# Mutations in a minibinder against a mycobacterial STAS domain protein

The surface covered by this binder, on a STAS domain-containing protein from Mycobacteriaceae, was part loop and part helix. The loops presented acidic residues, alanines, phenylalanines and exposed backbone, while a neighbouring helix mixed aliphatic side chains with arginines.

Target sequence: MEFTMPHVPTHDTNTANAATDLQVSRTAQFQTTWPQDGTAVVAAYGELDAANGADFVAYAIAQAERAQHLVIDLSGLTFFATAGFTALHNLNVQTVGQEVRWALASAPSVQRVLRICDPDATLPVFADVDDALRAVHQDPPPLLHLVTESR

Starting binder, 87 residues: SPGPIRFSEEALDRLARIHERGKSMNQVERERFFRERIRRVIRDSGVPEADVQDFVQLTSAFLEKRLEEFTTPEEVKAGLRETEKLV

This is the structural model for those sequences.
Amino acid sequence: MEFTMPHVPTHDTNTANAATDLQVSRTAQFQTTWPQDGTAVVAAYGELDAANGADFVAYAIAQAERAQHLVIDLSGLTFFATAGFTALHNLNVQTVGQEVRWALASAPSVQRVLRICDPDATLPVFADVDDALRAVHQDPPPLLHLVTESR
Amino acid sequence: SPGPIRFSEEALDRLARIHERGKSMNQVERERFFRERIRRVIRDSGVPEADVQDFVQLTSAFLEKRLEEFTTPEEVKAGLRETEKLV
Repeated sequence: MEFTMPHVPTHDTNTANAATDLQVSRTAQFQTTWPQDGTAVVAAYGELDAANGADFVAYAIAQAERAQHLVIDLSGLTFFATAGFTALHNLNVQTVGQEVRWALASAPSVQRVLRICDPDATLPVFADVDDALRAVHQDPPPLLHLVTESR
Repeated sequence: SPGPIRFSEEALDRLARIHERGKSMNQVERERFFRERIRRVIRDSGVPEADVQDFVQLTSAFLEKRLEEFTTPEEVKAGLRETEKLV
């Protein structure tokens, strides 16, 4: 049985979840990359809605358990329903207890939805993955990055 | 990116009826219903096809977020007029 992951290094576990933990539907796919040790980028493609929001949260949390920094990349979504915001809110709540610094990147269309769903701008939203990656690797700033630059 | 959309009174009436009908549905059913019916309203409003998906997404999210908050068609229509600022 070749289910043993590479023990040295232990960071390469991206495919383990694809076999058992996350259901890939016709409407969505979740994929993890590790640009550096301890940093996971979880990308969502397709549609994020009530049919798959809970699956997305479960998938992302599993990656966060093996990470110090988490970036959620929503730039590949073609549709983002309110249940997508519920998923991001749940993720935000759970990462507080895990001491995982996270950020998300989304296209302008999703950001407009977030202005409706998250009017107080409580989620750490950035214009792209590079900005989100920079944010999760900085020391915690004194609330400066909680104010979106799109304002 | 798409410019602001201004709903006609007829479009607002249609969206208010869609919102009311959605109250009796579970979330999966409602999201599909909102997406289908709101798309028709958006297209009938003359929105360029390249922008239709974004406006459907935004309008669907607005109605879903306010599902229980709005109890009259006038509340729904007033709220939709305010979403013009988010585009």

All structures and binding outcomes described here were predicted by computation, and none was measured.

In the starting model, binder helix 2 lay against the target loop carrying E47, D49 and A50. Binder helix 3 ran across target F79 and the target helix bearing R112, V113 and I116. Each mutant was made from the best design so far and compared with it.

1. Q57→M, in binder helix 3, ranked higher. Glutamine had rested against target F79, F80 and V113 and formed hydrogen bonds to the backbone of F80 and S109. Methionine gave up those bonds but packed against all of these residues, suggesting that a flexible, nonpolar chain suited this largely hydrophobic site better than an amide did. Nearby, binder A61 exchanged target V113 for A81. The mutation was carried forward.

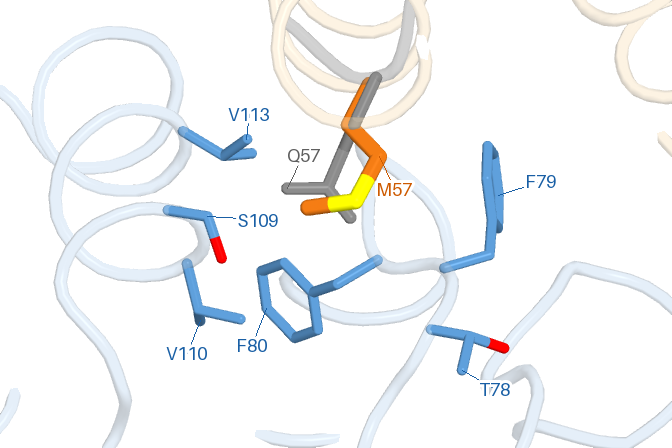
Q57→M is shown with the old side chain in gray, the new one in orange and target residues, including F79, F80, S109 and V113, in blue. These views use one predicted model apiece and draw its polar contacts as dashes; the description keeps to bonds found in a majority of the models.

2. L86→M, in binder helix 4, was predicted to be neutral. Leucine had touched target I116, and methionine kept that contact while also reaching R115. Binder F62 gained packing against target I116, as did binder K65 against target C117. The added contacts brought no clear advantage, and L86 stayed.

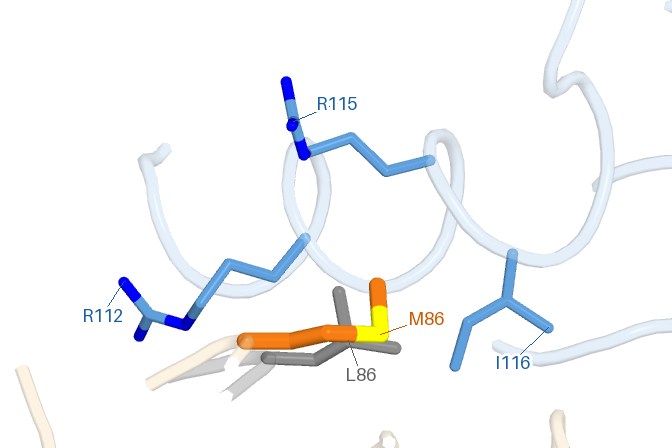
L86→M is shown beside target R112, R115 and I116.

3. R35→W, in binder helix 2, gave a much poorer predicted binder. Arginine had formed a salt bridge with target E47 while lying against F79, and tryptophan preserved only the F79 contact. Among other shifts, binder P2 lost target R112 and binder E64 lost a hydrogen bond to the backbone of target T82. The missing charge pair probably contributed, as may the difficulty of fitting a bulky ring. R35 was retained.

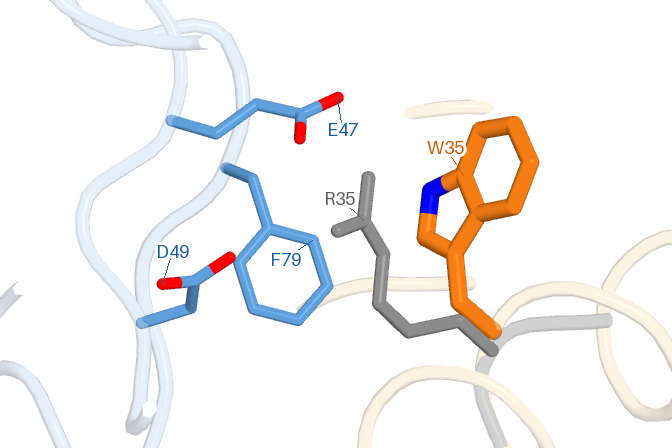
R35→W is shown with target E47, D49 and F79.

4. M57→W, in binder helix 3, ranked far lower. Tryptophan still met target F79, F80 and S109, and it added packing on L77 and T78 and a hydrogen bond to the T78 backbone. However, it lost target V113, and binder Q53 lost its own bond to T78. The rigid ring apparently spread along the loop instead of filling the space that methionine had occupied. M57 was kept.

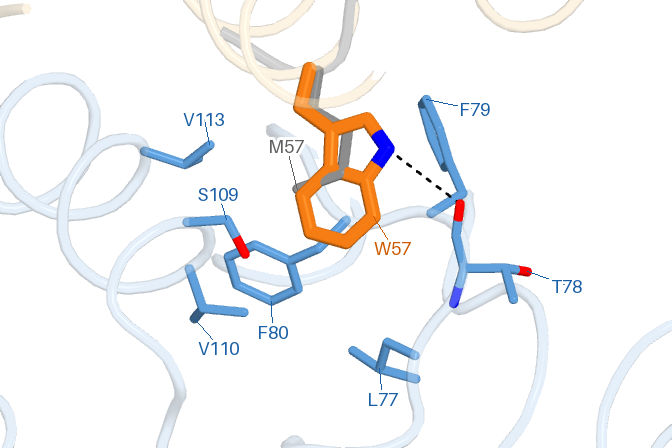
M57→W is shown among target L77, T78, F79, F80, S109 and V113.

5. M57→V was predicted to be strongly deleterious. Where methionine had spanned target F79, F80, S109 and V113, valine reached only F79. Valine is short and branches next to the backbone, so it probably left the site underfilled, and it is also less favorable in a helix. The best design so far was unchanged.

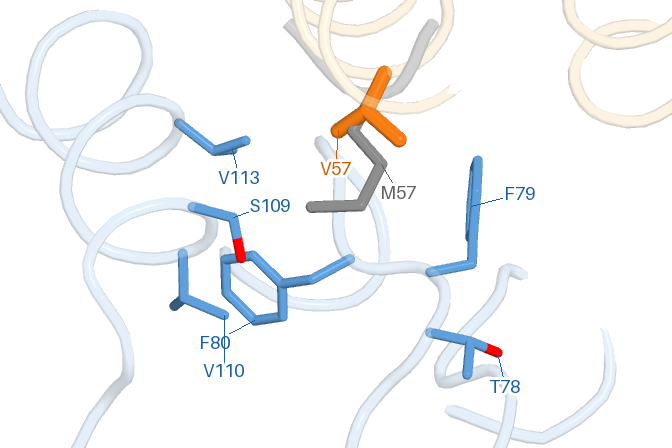
M57→V is shown with target F79, F80, S109 and V113.

6. E31→N, in binder helix 2, ranked much lower. Glutamate had packed against target D49, A50 and F79 and made a hydrogen bond to the A50 backbone, despite sitting near the negative charge of D49. The shorter asparagine removed that like-charge pairing but kept only packing on A50. The backbone bond and longer reach seemed to be worth more than any relief from repulsion, and E31 remained.

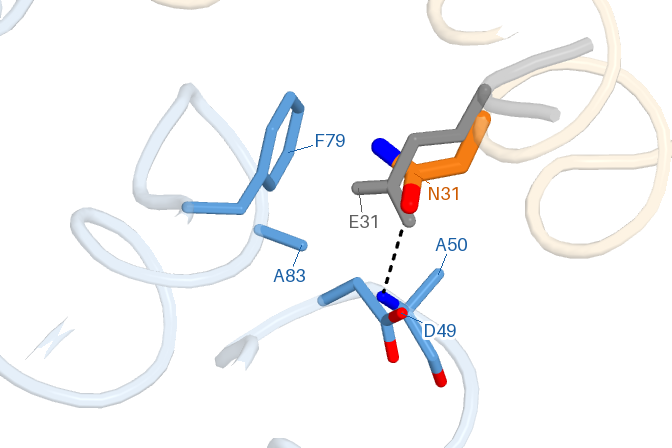
E31→N is shown beside target D49, A50, F79 and A83.

7. E31→K produced a far poorer predicted binder. A positive charge near target D49 might have looked attractive, but the mutant could not be placed reliably on the target, so no new contacts could explain the result. One possible reason was that the lysine side chain cannot accept a hydrogen bond from backbone as glutamate can. The mutation was dropped.

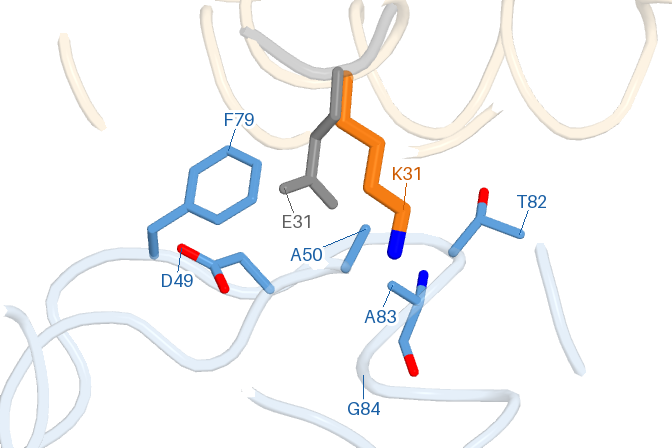
E31→K is laid onto the earlier design's pose, near target D49, A50, F79 and A83.

8. P2→L, in the binder's N-terminal loop, was predicted to be beneficial. Both proline and leucine leaned on target R112, and the mutant lost the hydrogen bonds between binder E64 and target T82, so the contacts did not account for the gain. Leucine may have fitted the hydrocarbon portion of the arginine more closely. L2 joined M57 in the best design so far.

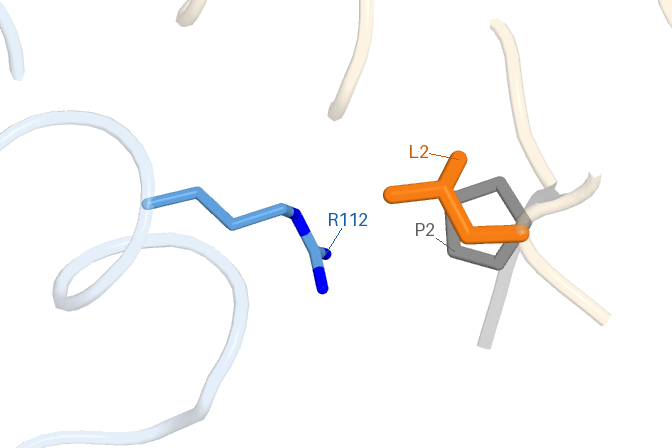
P2→L is shown next to target R112.

9. F62→Y, in binder helix 3, left the ranking about the same. Either ring lay against target I116, and no other contact changed. Tyrosine differs only by a hydroxyl group, which appeared neither to find a partner on the target nor to get in the way. F62 was kept.

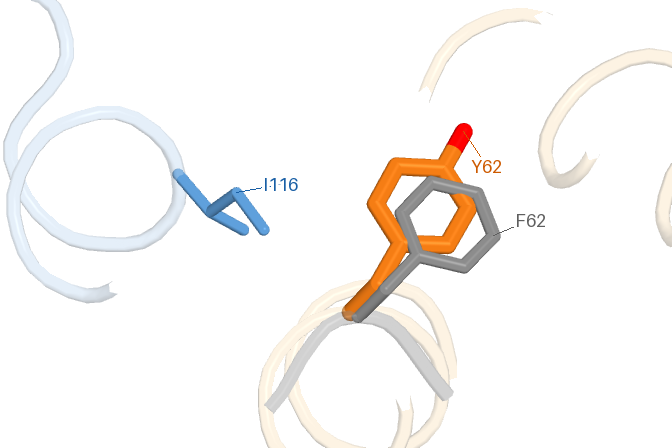
F62→Y is shown next to target I116.

10. L58→D, in binder helix 3, ranked far lower. Leucine had packed against target R112 and I116. Aspartate replaced this packing with a salt bridge to R112, and binder K65 also lost its contact with target I116. The new charge pair probably could not repay the loss of hydrophobic cover on the isoleucine, particularly as a carboxylate is costly to withdraw from water. L58 stayed.

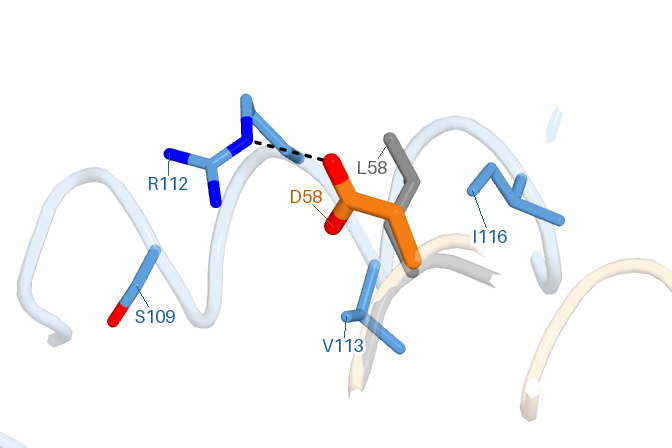
L58→D is shown with target S109, R112, V113 and I116.

11. L2→V, in the binder's N-terminal loop, gave a poorer predicted binder. Leucine had reached target R112, whereas valine made no lasting contact with the target. Binder E64 regained a hydrogen bond to target T82, but this did not compensate. Since both side chains are nonpolar, the difference likely lay in length and shape. L2 was retained.

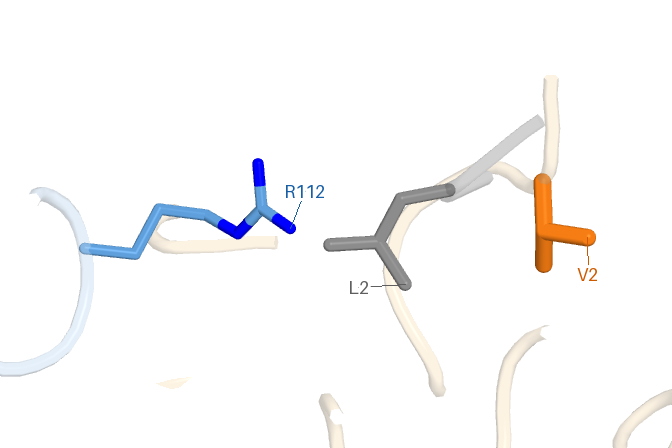
L2→V is shown beside target R112.

12. E31→L, in binder helix 2, was predicted to be highly deleterious. Leucine maintained packing against target D49 and F79 and removed the like-charge pairing, but it lost both the packing on A50 and the hydrogen bond to its backbone. Together with the asparagine and lysine mutants, this pointed to a need for a hydrogen-bond acceptor with glutamate's reach. E31 was left in place.

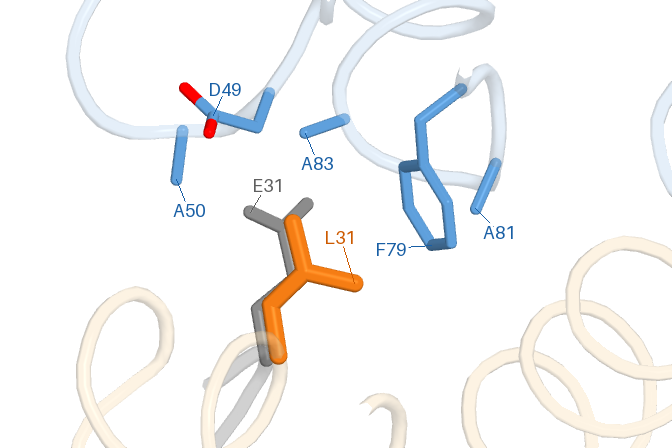
E31→L is shown among target D49, A50, F79, A81 and A83.

13. R35→E, in binder helix 2, ranked lower. Contact with target F79 survived, but the salt bridge to target E47 gave way to two negative charges close together. Binder V28 picked up target A51 without offsetting the loss. Glutamate and tryptophan had both kept F79 and both fallen in rank, which implied that the pairing with E47 mattered. The binder kept R35.

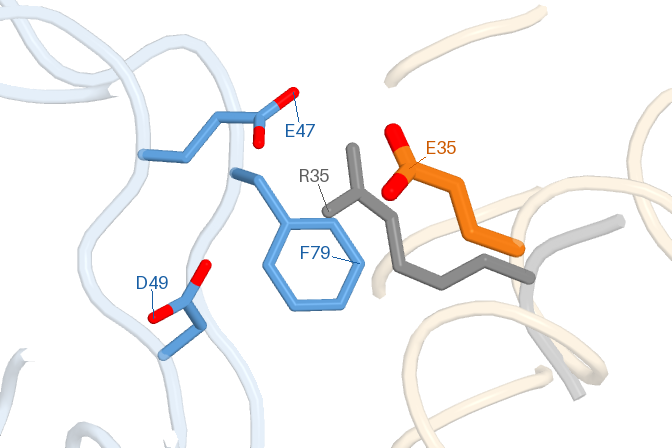
R35→E is shown with target E47, D49 and F79.

14. M57→L, in binder helix 3, made a much poorer predicted binder. Although similar to methionine in size, leucine touched only target F79 and lost F80, S109 and V113. Binder A61 gained contact with target V113, but that was not enough. With valine and tryptophan also ranking far lower, the site seemed to favor a long, slender, unbranched chain. M57 remained.

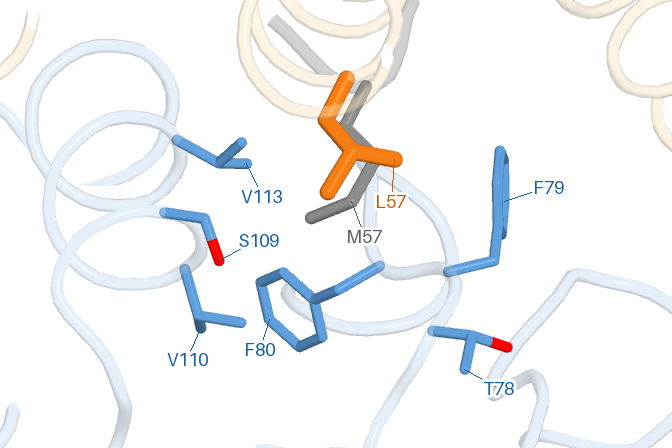
M57→L is shown among target F79, F80, S109 and V113.

15. L2→D, in the binder's N-terminal loop, was predicted to be deleterious. Aspartate could in principle have paired with target R112, but it formed no persistent target contact, and leucine's packing was lost. A new contact between binder L58 and target V113 did not make up the difference. Like valine, aspartate may have been too short to engage the arginine from here. The mutation was discarded.

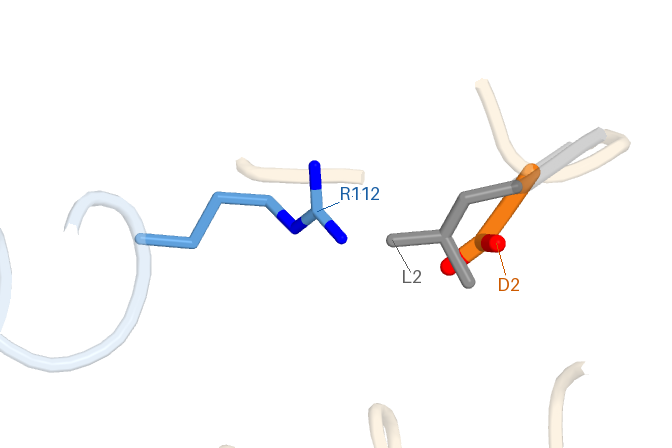
L2→D is shown near target R112.

16. F55→H, in binder helix 3, ranked higher. Neither side chain made a consistent contact with the target, so the effect was presumably indirect. Binder E31 traded packing on target D49 and F79 for packing on A81 and a hydrogen bond to the A83 backbone. Binder Q53 gained target F79, while binder A61 lost target A81. The smaller, more polar ring may have altered how the helices settled, though the cause was uncertain. H55 was carried forward with L2 and M57.

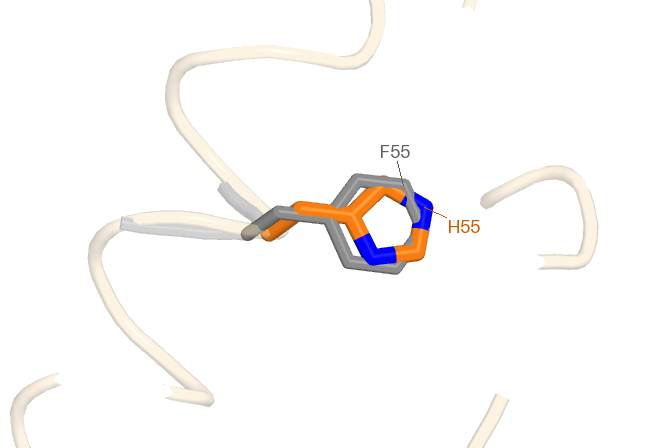
F55→H is shown with no target residue close enough to be drawn.

17. L86→M, in binder helix 4 and now alongside L2 and H55, ranked about level with the best design so far. Methionine again added target R115 to the existing I116 contact, while binder E31 lost its hydrogen bond to the backbone of target A83. Reaching R115 had brought no net predicted benefit in either background, and L86 was kept.

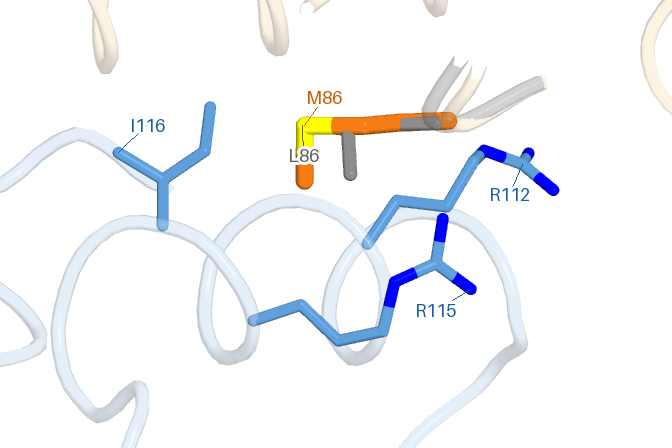
L86→M is shown with target R112, R115 and I116.

18. F62→Y, in helix 3 of the binder carrying H55, was predicted to be neutral. Both rings only grazed target I116. The position appeared to lie at the margin of the interface, where an extra hydroxyl made little difference, and F62 stayed.

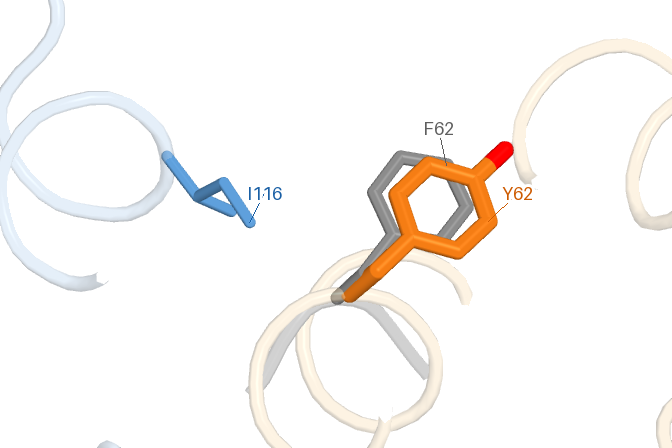
F62→Y is shown beside target I116.

The best design overall combined P2→L, F55→H and Q57→M. It ranked far higher than the starting binder, and its interface was predicted with confidence.

Final sequence: SLGPIRFSEEALDRLARIHERGKSMNQVERERFFRERIRRVIRDSGVPEADVQDHVMLTSAFLEKRLEEFTTPEEVKAGLRETEKLV

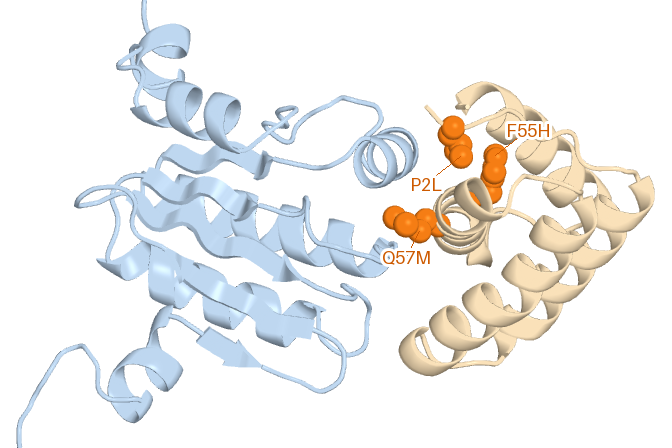
The whole final complex is shown with the target in pale blue, the binder in pale orange and the side chains that differ from the start as orange spheres.

Against this target, the predictions favored a long, unbranched, nonpolar side chain at binder position 57, where methionine spanned target F79, F80, S109 and V113. Along the target helix they favored leucine at binder position 58, covering target R112 and I116, and at binder position 2, reaching target R112. At the acidic loop they favored polar partners: binder E31 bonded to the backbone of target A50 and A83, and binder R35 paired with target E47. Binder Q53 added a hydrogen bond to the backbone of target T78 and binder D54 a salt bridge to target R112, although neither was varied. Histidine was preferred to phenylalanine at binder position 55 without a steady contact of its own, while positions 62 and 86 tolerated conservative changes.

The predictions disfavored branched or bulky replacements for binder M57, shorter ones for L2, and every replacement tried for E31 and R35. They also argued against choosing a side chain by the nearest target charge alone, since lysine near target D49 and aspartate in place of either leucine near target R112 all ranked below the residues they replaced.